Editing an antibody Fv against succinate dehydrogenase assembly factor 2

The target was succinate dehydrogenase assembly factor 2 from Succinimonas: MITAGRLDSLRWQSRRGMKEIDLMLEPFVNRHIPELPDETVALYEKLLMCSDLELVRYLLRNVVPGDPELREIVELVISCHRKDFPDSAQGLE

The starting Fv, numbered sequentially along each chain, was: VH: QVQLQQPGAEVVKPGASVRLSCKASGYTFTDYPMNWVKQRPGQGLEWIGNILPSSGVTNHNEKFKSKATLTADTSSSTAYMQLSSLTSDDSAVYYCARQGPPPGGLDYWGQGTTLTVSS VL: DVQMTQSPASLSVSVGETVTITCRASENILNKVAWYQQKQGKSPQLLVYAADKLEAGVPSRFSGSGSGTQYSLKINSLQSEDFGSYYCQHLDNGSGTFGSGTKLEIK

Computed backbone of the complex, before any changes:
């Protein structure tokens, strides 16, 4: 189980100051991270240390990451967003 | 008060390794990436890389990827940079600097450690 | 990697003058630019972040501007304490590239 301190740190790092990115990352960290296994949380930590330029490309412009670990967590973030906000996600497809 | 404490100087021999420290206080160490910056005498600033202490995830300037190893000890709120295979080109001041809340810059800096690589 | 081209490399100016320092990024960096002042023998100090946001405690004679690939730091009515070196930086978790710096010297 993720500690409260680790979760608080992830929430902090999920706020990038970019509206479209924050709308994807904040629900993910608040709703899904507490229930995910440690190895998946580690992938999210890797994603959070990407540049905002990379996050825009991966999350908003559907550029597939070359790194398999990043590819896995990006797909999960996008998938969870579609499940959480199905009306919004219909326009993204 | 945010403070980043670094030793003032280190003298080492060529070919050795050294581990430089940066002790943080006055803020939640685990929430902010710690950055390392090199400055040779009379030269500009070079970004070495950063670490997020909560996760241990690092990024490096490609130039320093094999030279510098970044770690953090969350129990002591201390960031470390190990420099390996030292040469005279490694003689420089090394700063640690905190990355502030997004969309911030490097808002707090250590005083720097002067590393001298000398036989 | 994003490259930052800073100009000029040096300026020799008098107190009271207005100075502009520029940085060009090799690609759009989404205003992820910071500016630093470094006085001789001291640590750098943050002046501006996010291209145009003034750090707390920095005098209002300093201002940042720009977007895309072109960014500037302006110093109005230069004071004697403003002489030193200035650096731009692209700072984004995966990158922290500095410009080459500008020495601002008294004439």
């Amino acid at each position: 189980m993720i500690t409260a301190g680790r979760l608080d740190s992830l929430r902090w790092q999920s706020r990038r100051g970019m509206k479209e990115i924050d709308l994807m990352l904040e629900p993910f960290v608040n709703r899904h991270i507490p229930e995910l296994p440690d190895e998946t949380v580690a992938l999210y930590e890797k994603l959070l240390m990407c540049s905002d330029l990379e996050l825009v490309r991966y999350l908003l412009r559907n550029v597939v990451p070359g790194d398999p670990e990043l590819r896995e967590i990006v797909e999960l973030v996008i998938s969870c967003h579609r499940k959480d906000f199905p009306d919004s996600a219909q326009g993204l497809e | 008060q945010v403070q980043l404490q670094q030793p003032g100087a280190e003298v080492v021999k060529p070919g050795a390794s050294v581990r430089l420290s940066c002790k943080a206080s006055g803020y939640t160490f685990t929430d902010y990436p710690m950055n390392w910056v090199k400055q040779r005498p009379g030269q500009g600033l070079e970004w070495i890389g950063n670490i997020l202490p909560s996760s241990g995830v690092t990024n490096h300037n490609e130039k320093f990827k094999s030279k510098a190893t970044l770690t953090a000890d969350t129990s002591s709120s201390t960031a470390y940079m190990q420099l390996s295979s030292l040469t005279s080109d490694d003689s420089a001041v090394y700063y640690c600097a905190r990355q502030g809340p997004p969309p911030g810059g490097l808002d707090y800096w250590g005083q720097g450690t002067t590393l001298t690589v000398s036989s | 990697d994003v490259q930052m081209t800073q100009s000029p490399a040096s300026l020799s100016v008098s107190v009271g003058e207005t100075v502009t320092i520029t940085c060009r990024a090799s690609e759009n960096i989404l205003n992820k630019v910071a500016w630093y002042q470094q006085k001789q023998g001291k640590s750098p100090q943050l002046l501006v972040y996010a291209a145009d946001k003034l750090e707390a405690g920095v005098p209002s004679r300093f201002s940042g501007s720009g977007s895309g690939t072109q960014y500037s730091l302006k110093i109005n009515s230069l004071q004697s304490e403003d002489f030193g070196s200035y650096y731009c930086q692209h700072l984004d978790n995966g990158s922290g590239t500095f410009g080459s710096g500008t020495k601002l010297e008294i004439k």

All structures and outcomes here were computed, and no affinity was measured.

The first step, H:V57I, made predicted binding no different. (H: and L: mark the antibody's heavy and light chains; unprefixed residues are the target's.) In CDR-H2, H:Val57 lay against Lys46 and Met49, and the longer isoleucine also reached Glu45. L:Lys32 picked up Met18, but H:Ser55 lost Glu45 and L:Asp92 lost its hydrogen bond to the Leu53 backbone. Gains and losses may have cancelled, and the start remained the running best.

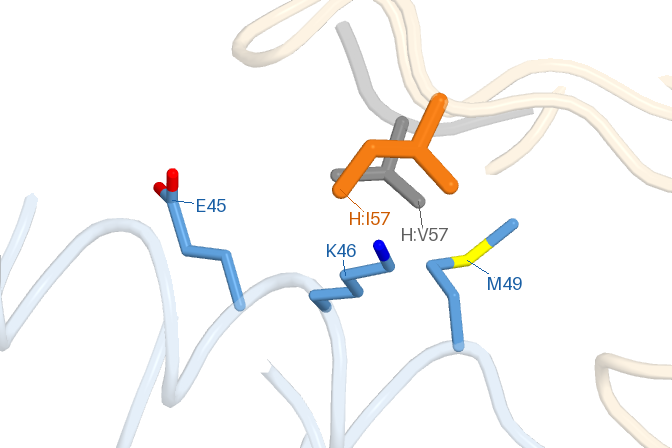
H:V57I beside Glu45, Lys46 and Met49, with the old side chain gray, the new one orange and target residues blue. Throughout, dashed lines are the polar contacts of just the one model drawn; the text goes by what most predictions agree on, which may be fewer bonds.

Per the model, H:S54T, H:S55K, H:V57W and L:H90W together probably impaired recognition severely. H:Ser54 had hydrogen-bonded to Ser9, H:Ser55 and H:Val57 had rested on the Glu45 helix, and L:His90 had grazed Leu53. The variant could not be placed reliably. Every replacement was larger, so crowding was plausible, but no single edit could be blamed.

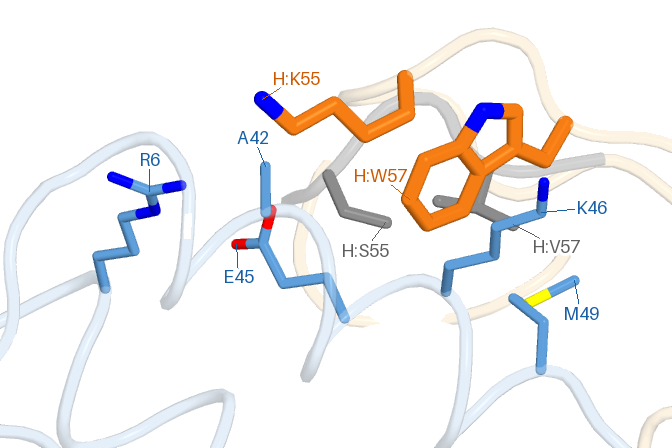
H:V57W and H:S55K near Glu45, Lys46 and Met49.

For L:K32N, the model expected binding to rise. The CDR-L1 lysine had formed a salt bridge with Asp52, which the asparagine replaced with a hydrogen bond. Meanwhile L:Glu27 gained Leu53, L:Leu30 gained Asp52 and L:Asn93 hydrogen-bonded to Gln13, although H:Leu52 lost Gln13 and L:Asp92 lost the Leu53 backbone. The shorter side chain perhaps let the light chain settle more favorably. This became the running best.

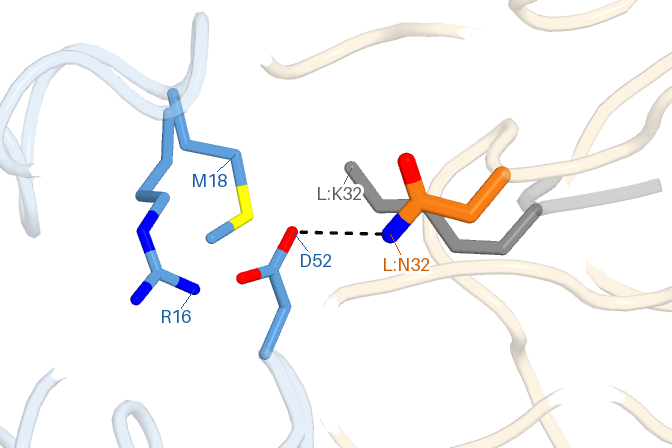
L:K32N with Arg16, Met18 and Asp52.

L:G94H made predicted binding much weaker. In CDR-L3, the glycine had only skimmed Met49, Cys50 and Ser51. Histidine pressed against the latter two, while L:Glu27 lost Leu53. The loop may have needed glycine's small size or backbone freedom, and the edit was dropped.

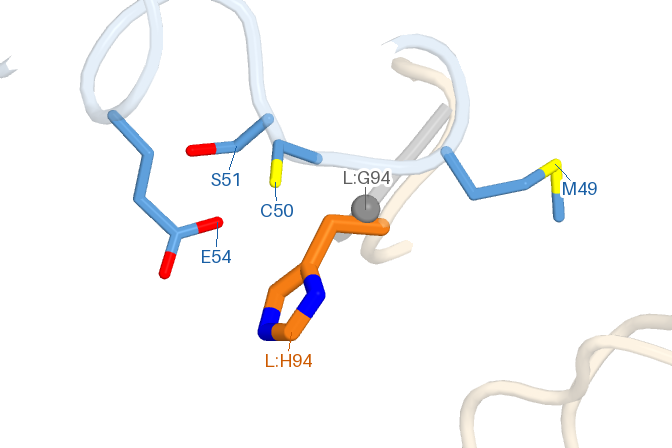
L:G94H beside Met49, Cys50 and Ser51.

Per the model, L:L30F probably left recognition intact. The CDR-L1 leucine already covered Met18, Asp52 and Leu53, and the ring extended this to Val56. Either hydrophobic side chain apparently served this largely nonpolar patch, and leucine stayed.

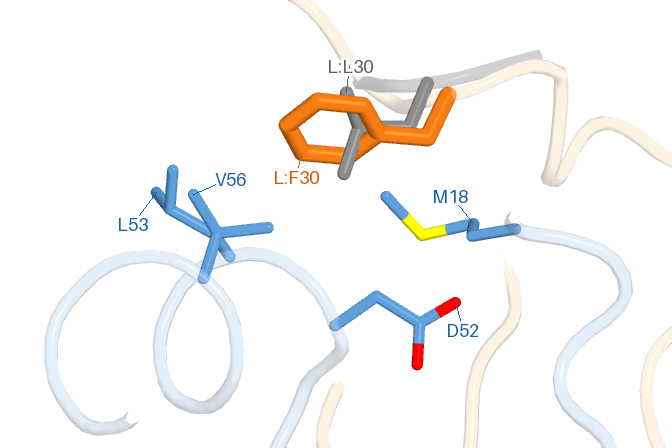
L:L30F against Met18, Asp52, Leu53 and Val56.

For H:N50H, H:P101I, L:D92W and L:S95A combined, the model expected binding to fall sharply. H:Pro101 had sat on Trp12, while H:Asn50 and L:Ser95 were marginal contacts. L:Asp92 had touched Ser51 and hydrogen-bonded to the Asp52 backbone, despite the two nearby negative charges. Tryptophan removed that repulsion but added considerable bulk. With no trustworthy complex, the cause stayed unresolved.

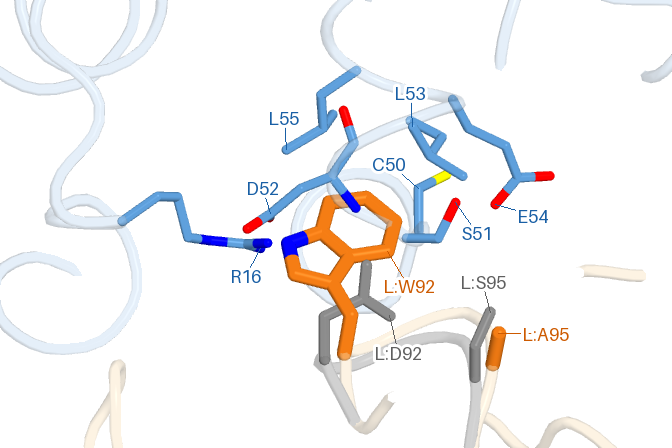
L:D92W and L:S95A near Ser51, Asp52 and Leu53, with the variant laid onto the earlier design's pose.

H:P33F, H:P101G, L:I29V and L:N93D together made predicted binding far weaker. L:Asn93 had touched Met49 and hydrogen-bonded to Gln13 and the Leu48 backbone, and aspartate cannot donate a hydrogen bond as the amide can. Glycine also removed the ring that had met Trp12, whereas H:Pro33 and L:Ile29 had made little or no contact. These were only suspects, since no dependable pose emerged.

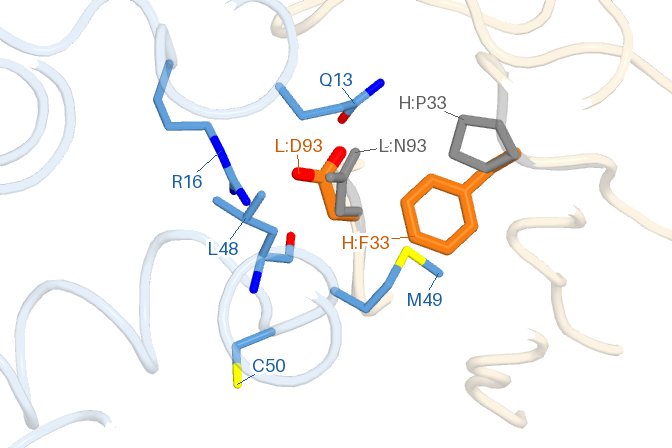
L:N93D and H:P33F near Gln13, Leu48 and Met49, with the variant laid onto the earlier design's pose.

Per the model, H:L52W, H:N59W, L:N93Q and L:G94R probably damaged recognition badly. All the original residues bordered Met49, with H:Leu52 lying against it and H:Asn59 hydrogen-bonding to its backbone. Enlarging them together may have overfilled the space, though the resulting pose was too uncertain to tell.

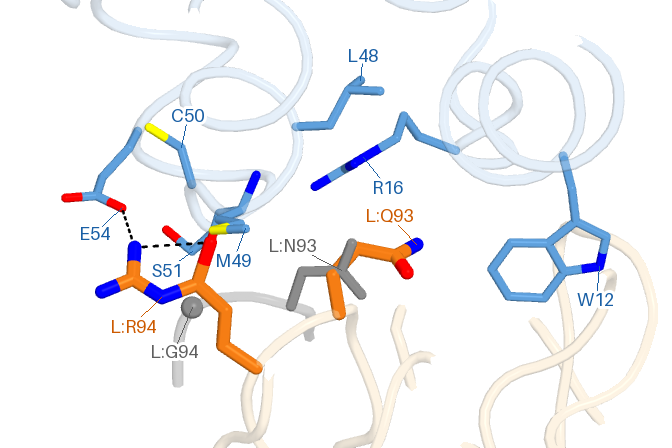
L:N93Q and L:G94R near Leu48, Met49, Cys50 and Ser51.

For H:N50S, the model expected binding to fall steeply. Asparagine and serine alike merely brushed Met49, and the only loss was between H:Pro102 and Gln13. The contacts did not explain so large a drop; this CDR-H2 asparagine perhaps supported the neighboring loops, and it was retained.

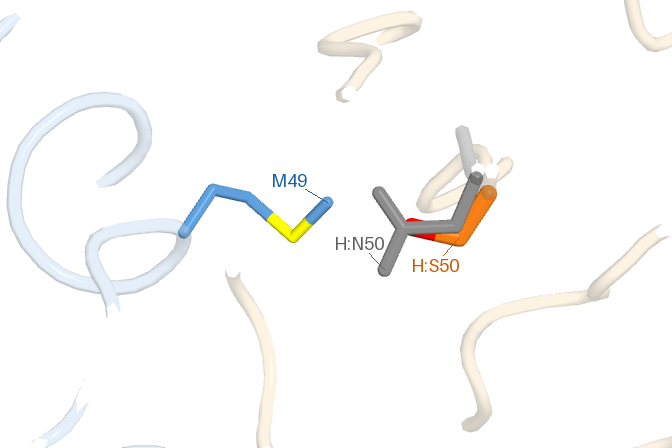
H:N50S beside Met49.

H:P33I made predicted binding stronger. The CDR-H1 proline had scarcely reached Gln13 and Met49, whereas isoleucine packed against Met49. A branched hydrocarbon suits methionine's flexible, nonpolar side chain, and better coverage likely accounted for the gain. The edit joined L:K32N in the running best.

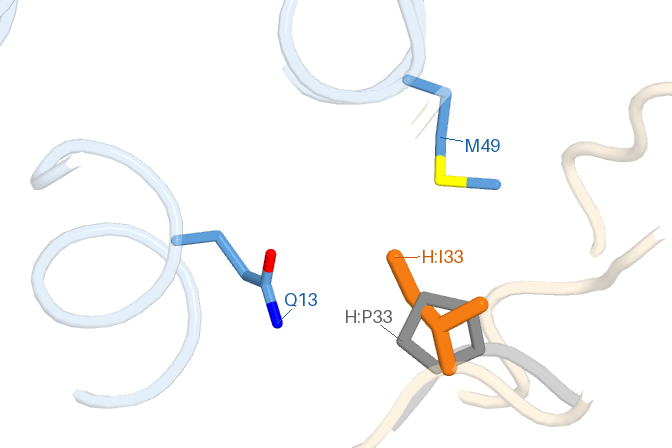
H:P33I with Gln13 and Met49.

Per the model, H:D31I, H:L52E, H:S55R and L:G94F probably impaired recognition greatly. H:Asp31 had contacted Trp12, H:Leu52 Met49, and H:Ser55 Glu45. The new interface could not be modelled with confidence. Arginine might have complemented Glu45, but the set also put a charge in place of a nonpolar partner of Met49 and a ring in place of L:Gly94.

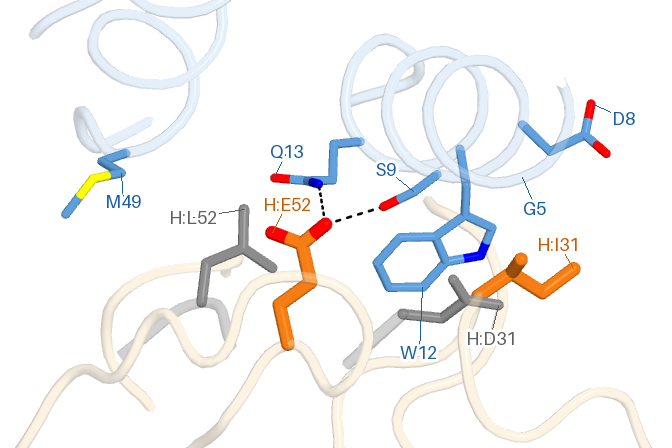
H:D31I and H:L52E near Ser9, Trp12, Gln13 and Met49.

For L:G94L, the model expected binding to fall a long way. Glycine's light touch on Met49, Cys50 and Ser51 gave way to no credible pose at all. Since aliphatic leucine fared poorly just as polar histidine had, the likely problem was size or backbone shape.

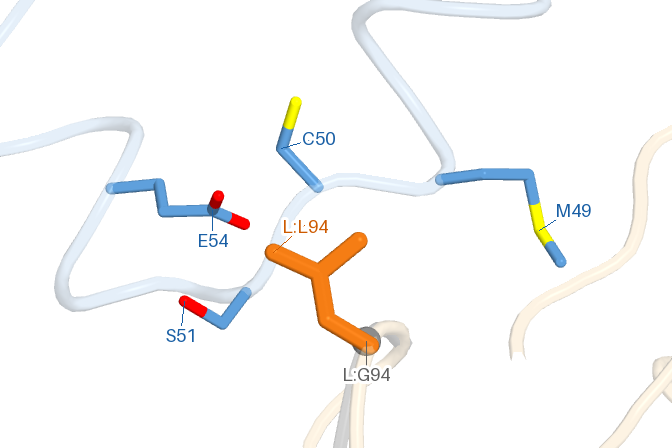
L:G94L near Met49, Cys50 and Ser51, with the variant laid onto the earlier design's pose.

H:S54H left predicted binding about the same. By this point the CDR-H2 serine only grazed Glu45. Histidine hydrogen-bonded to Glu45 and Arg6 and leaned against the arginine. Such bonds may do little more than replace those to water, and the edit was not kept.

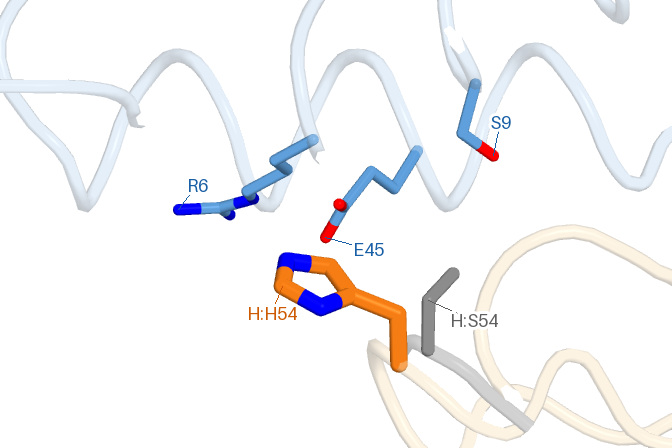
H:S54H with Arg6, Ser9 and Glu45.

Per the model, H:D31F, H:N59F, H:P103Y and L:N93Q probably weakened recognition drastically. Aromatic rings replaced a contact with Trp12, a hydrogen bond to the Met49 backbone and a faint touch on Arg16 and Gly17, while glutamine lengthened the amide that had linked Gln13 and Leu48. No convincing arrangement was found, leaving the individual effects unknown.

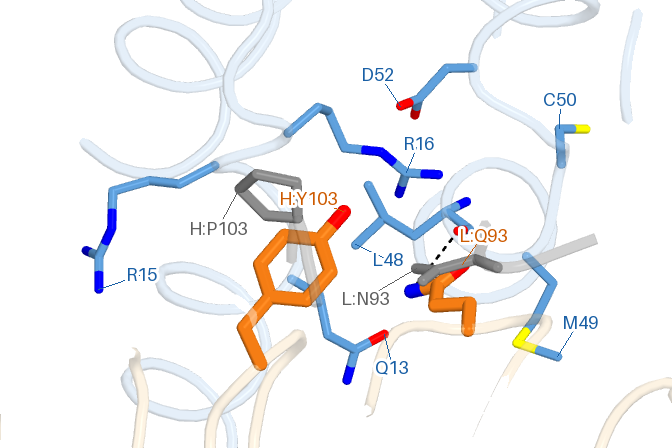
L:N93Q and H:P103Y near Gln13, Arg16, Leu48 and Met49.

For H:D31S, H:V57I, H:P101L and L:V33L together, the model expected binding to rise. H:Ser31 kept the aspartate's contact with Trp12 and added hydrogen bonds to Ser9 and, through backbone, to Gln13. H:Leu101 in CDR-H3 took over from proline on Trp12, offering a flexible nonpolar surface to the indole, although H:Tyr32 lost that contact. H:Ile57 again reached Glu45, and L:Leu33, like the valine, had no consistent target contact. H:V57I alone had been neutral in the starting design, but the credit here could not be divided. All four edits were kept.

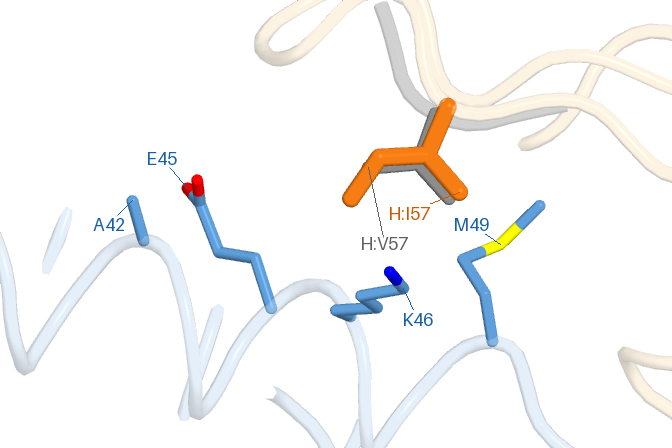
H:V57I beside Ala42, Glu45, Lys46 and Met49.

That design was the overall best, carrying H:D31S, H:P33I, H:V57I, H:P101L, L:K32N and L:V33L. Its interface was confidently modelled, and its predicted binding was far stronger than the start's.

Its sequence was: VH: QVQLQQPGAEVVKPGASVRLSCKASGYTFTSYIMNWVKQRPGQGLEWIGNILPSSGITNHNEKFKSKATLTADTSSSTAYMQLSSLTSDDSAVYYCARQGLPPGGLDYWGQGTTLTVSS VL: DVQMTQSPASLSVSVGETVTITCRASENILNNLAWYQQKQGKSPQLLVYAADKLEAGVPSRFSGSGSGTQYSLKINSLQSEDFGSYYCQHLDNGSGTFGSGTKLEIK

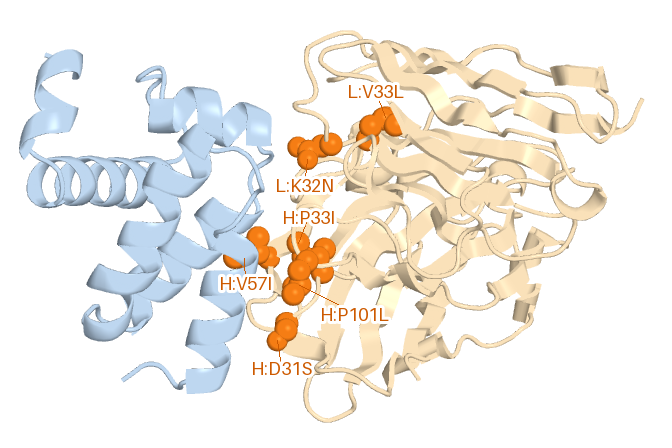
The whole final complex, with the target pale blue, the binder pale orange and side chains that differ from the start as orange spheres.

The predictions favored moderately sized aliphatic side chains on the target's nonpolar surfaces: H:Ile33, H:Leu52 and H:Ile57 around Met49, H:Leu101 on Trp12, and leucine, or equally phenylalanine, at L:30 over Met18 and Leu53. H:Pro102 covered Gln13 and Arg16.

Around these, the favored design used short polar residues. L:Asn32 suited Asp52 better than lysine did, H:Ser31 met Ser9 and Gln13, and L:Asn93, H:Asn59 and L:Asp92 hydrogen-bonded to the backbones of Leu48, Met49 and Asp52, respectively. L:Glu27 supplied a salt bridge to Arg57, though it was never varied.

The predictions argued against replacing L:Gly94, shrinking H:Asn50 to serine, or introducing several bulky residues at once. Extra contacts at H:54 or L:30 brought no expected benefit, so the model favored a close fit around Met49 and Asp52 over simply touching more of the target.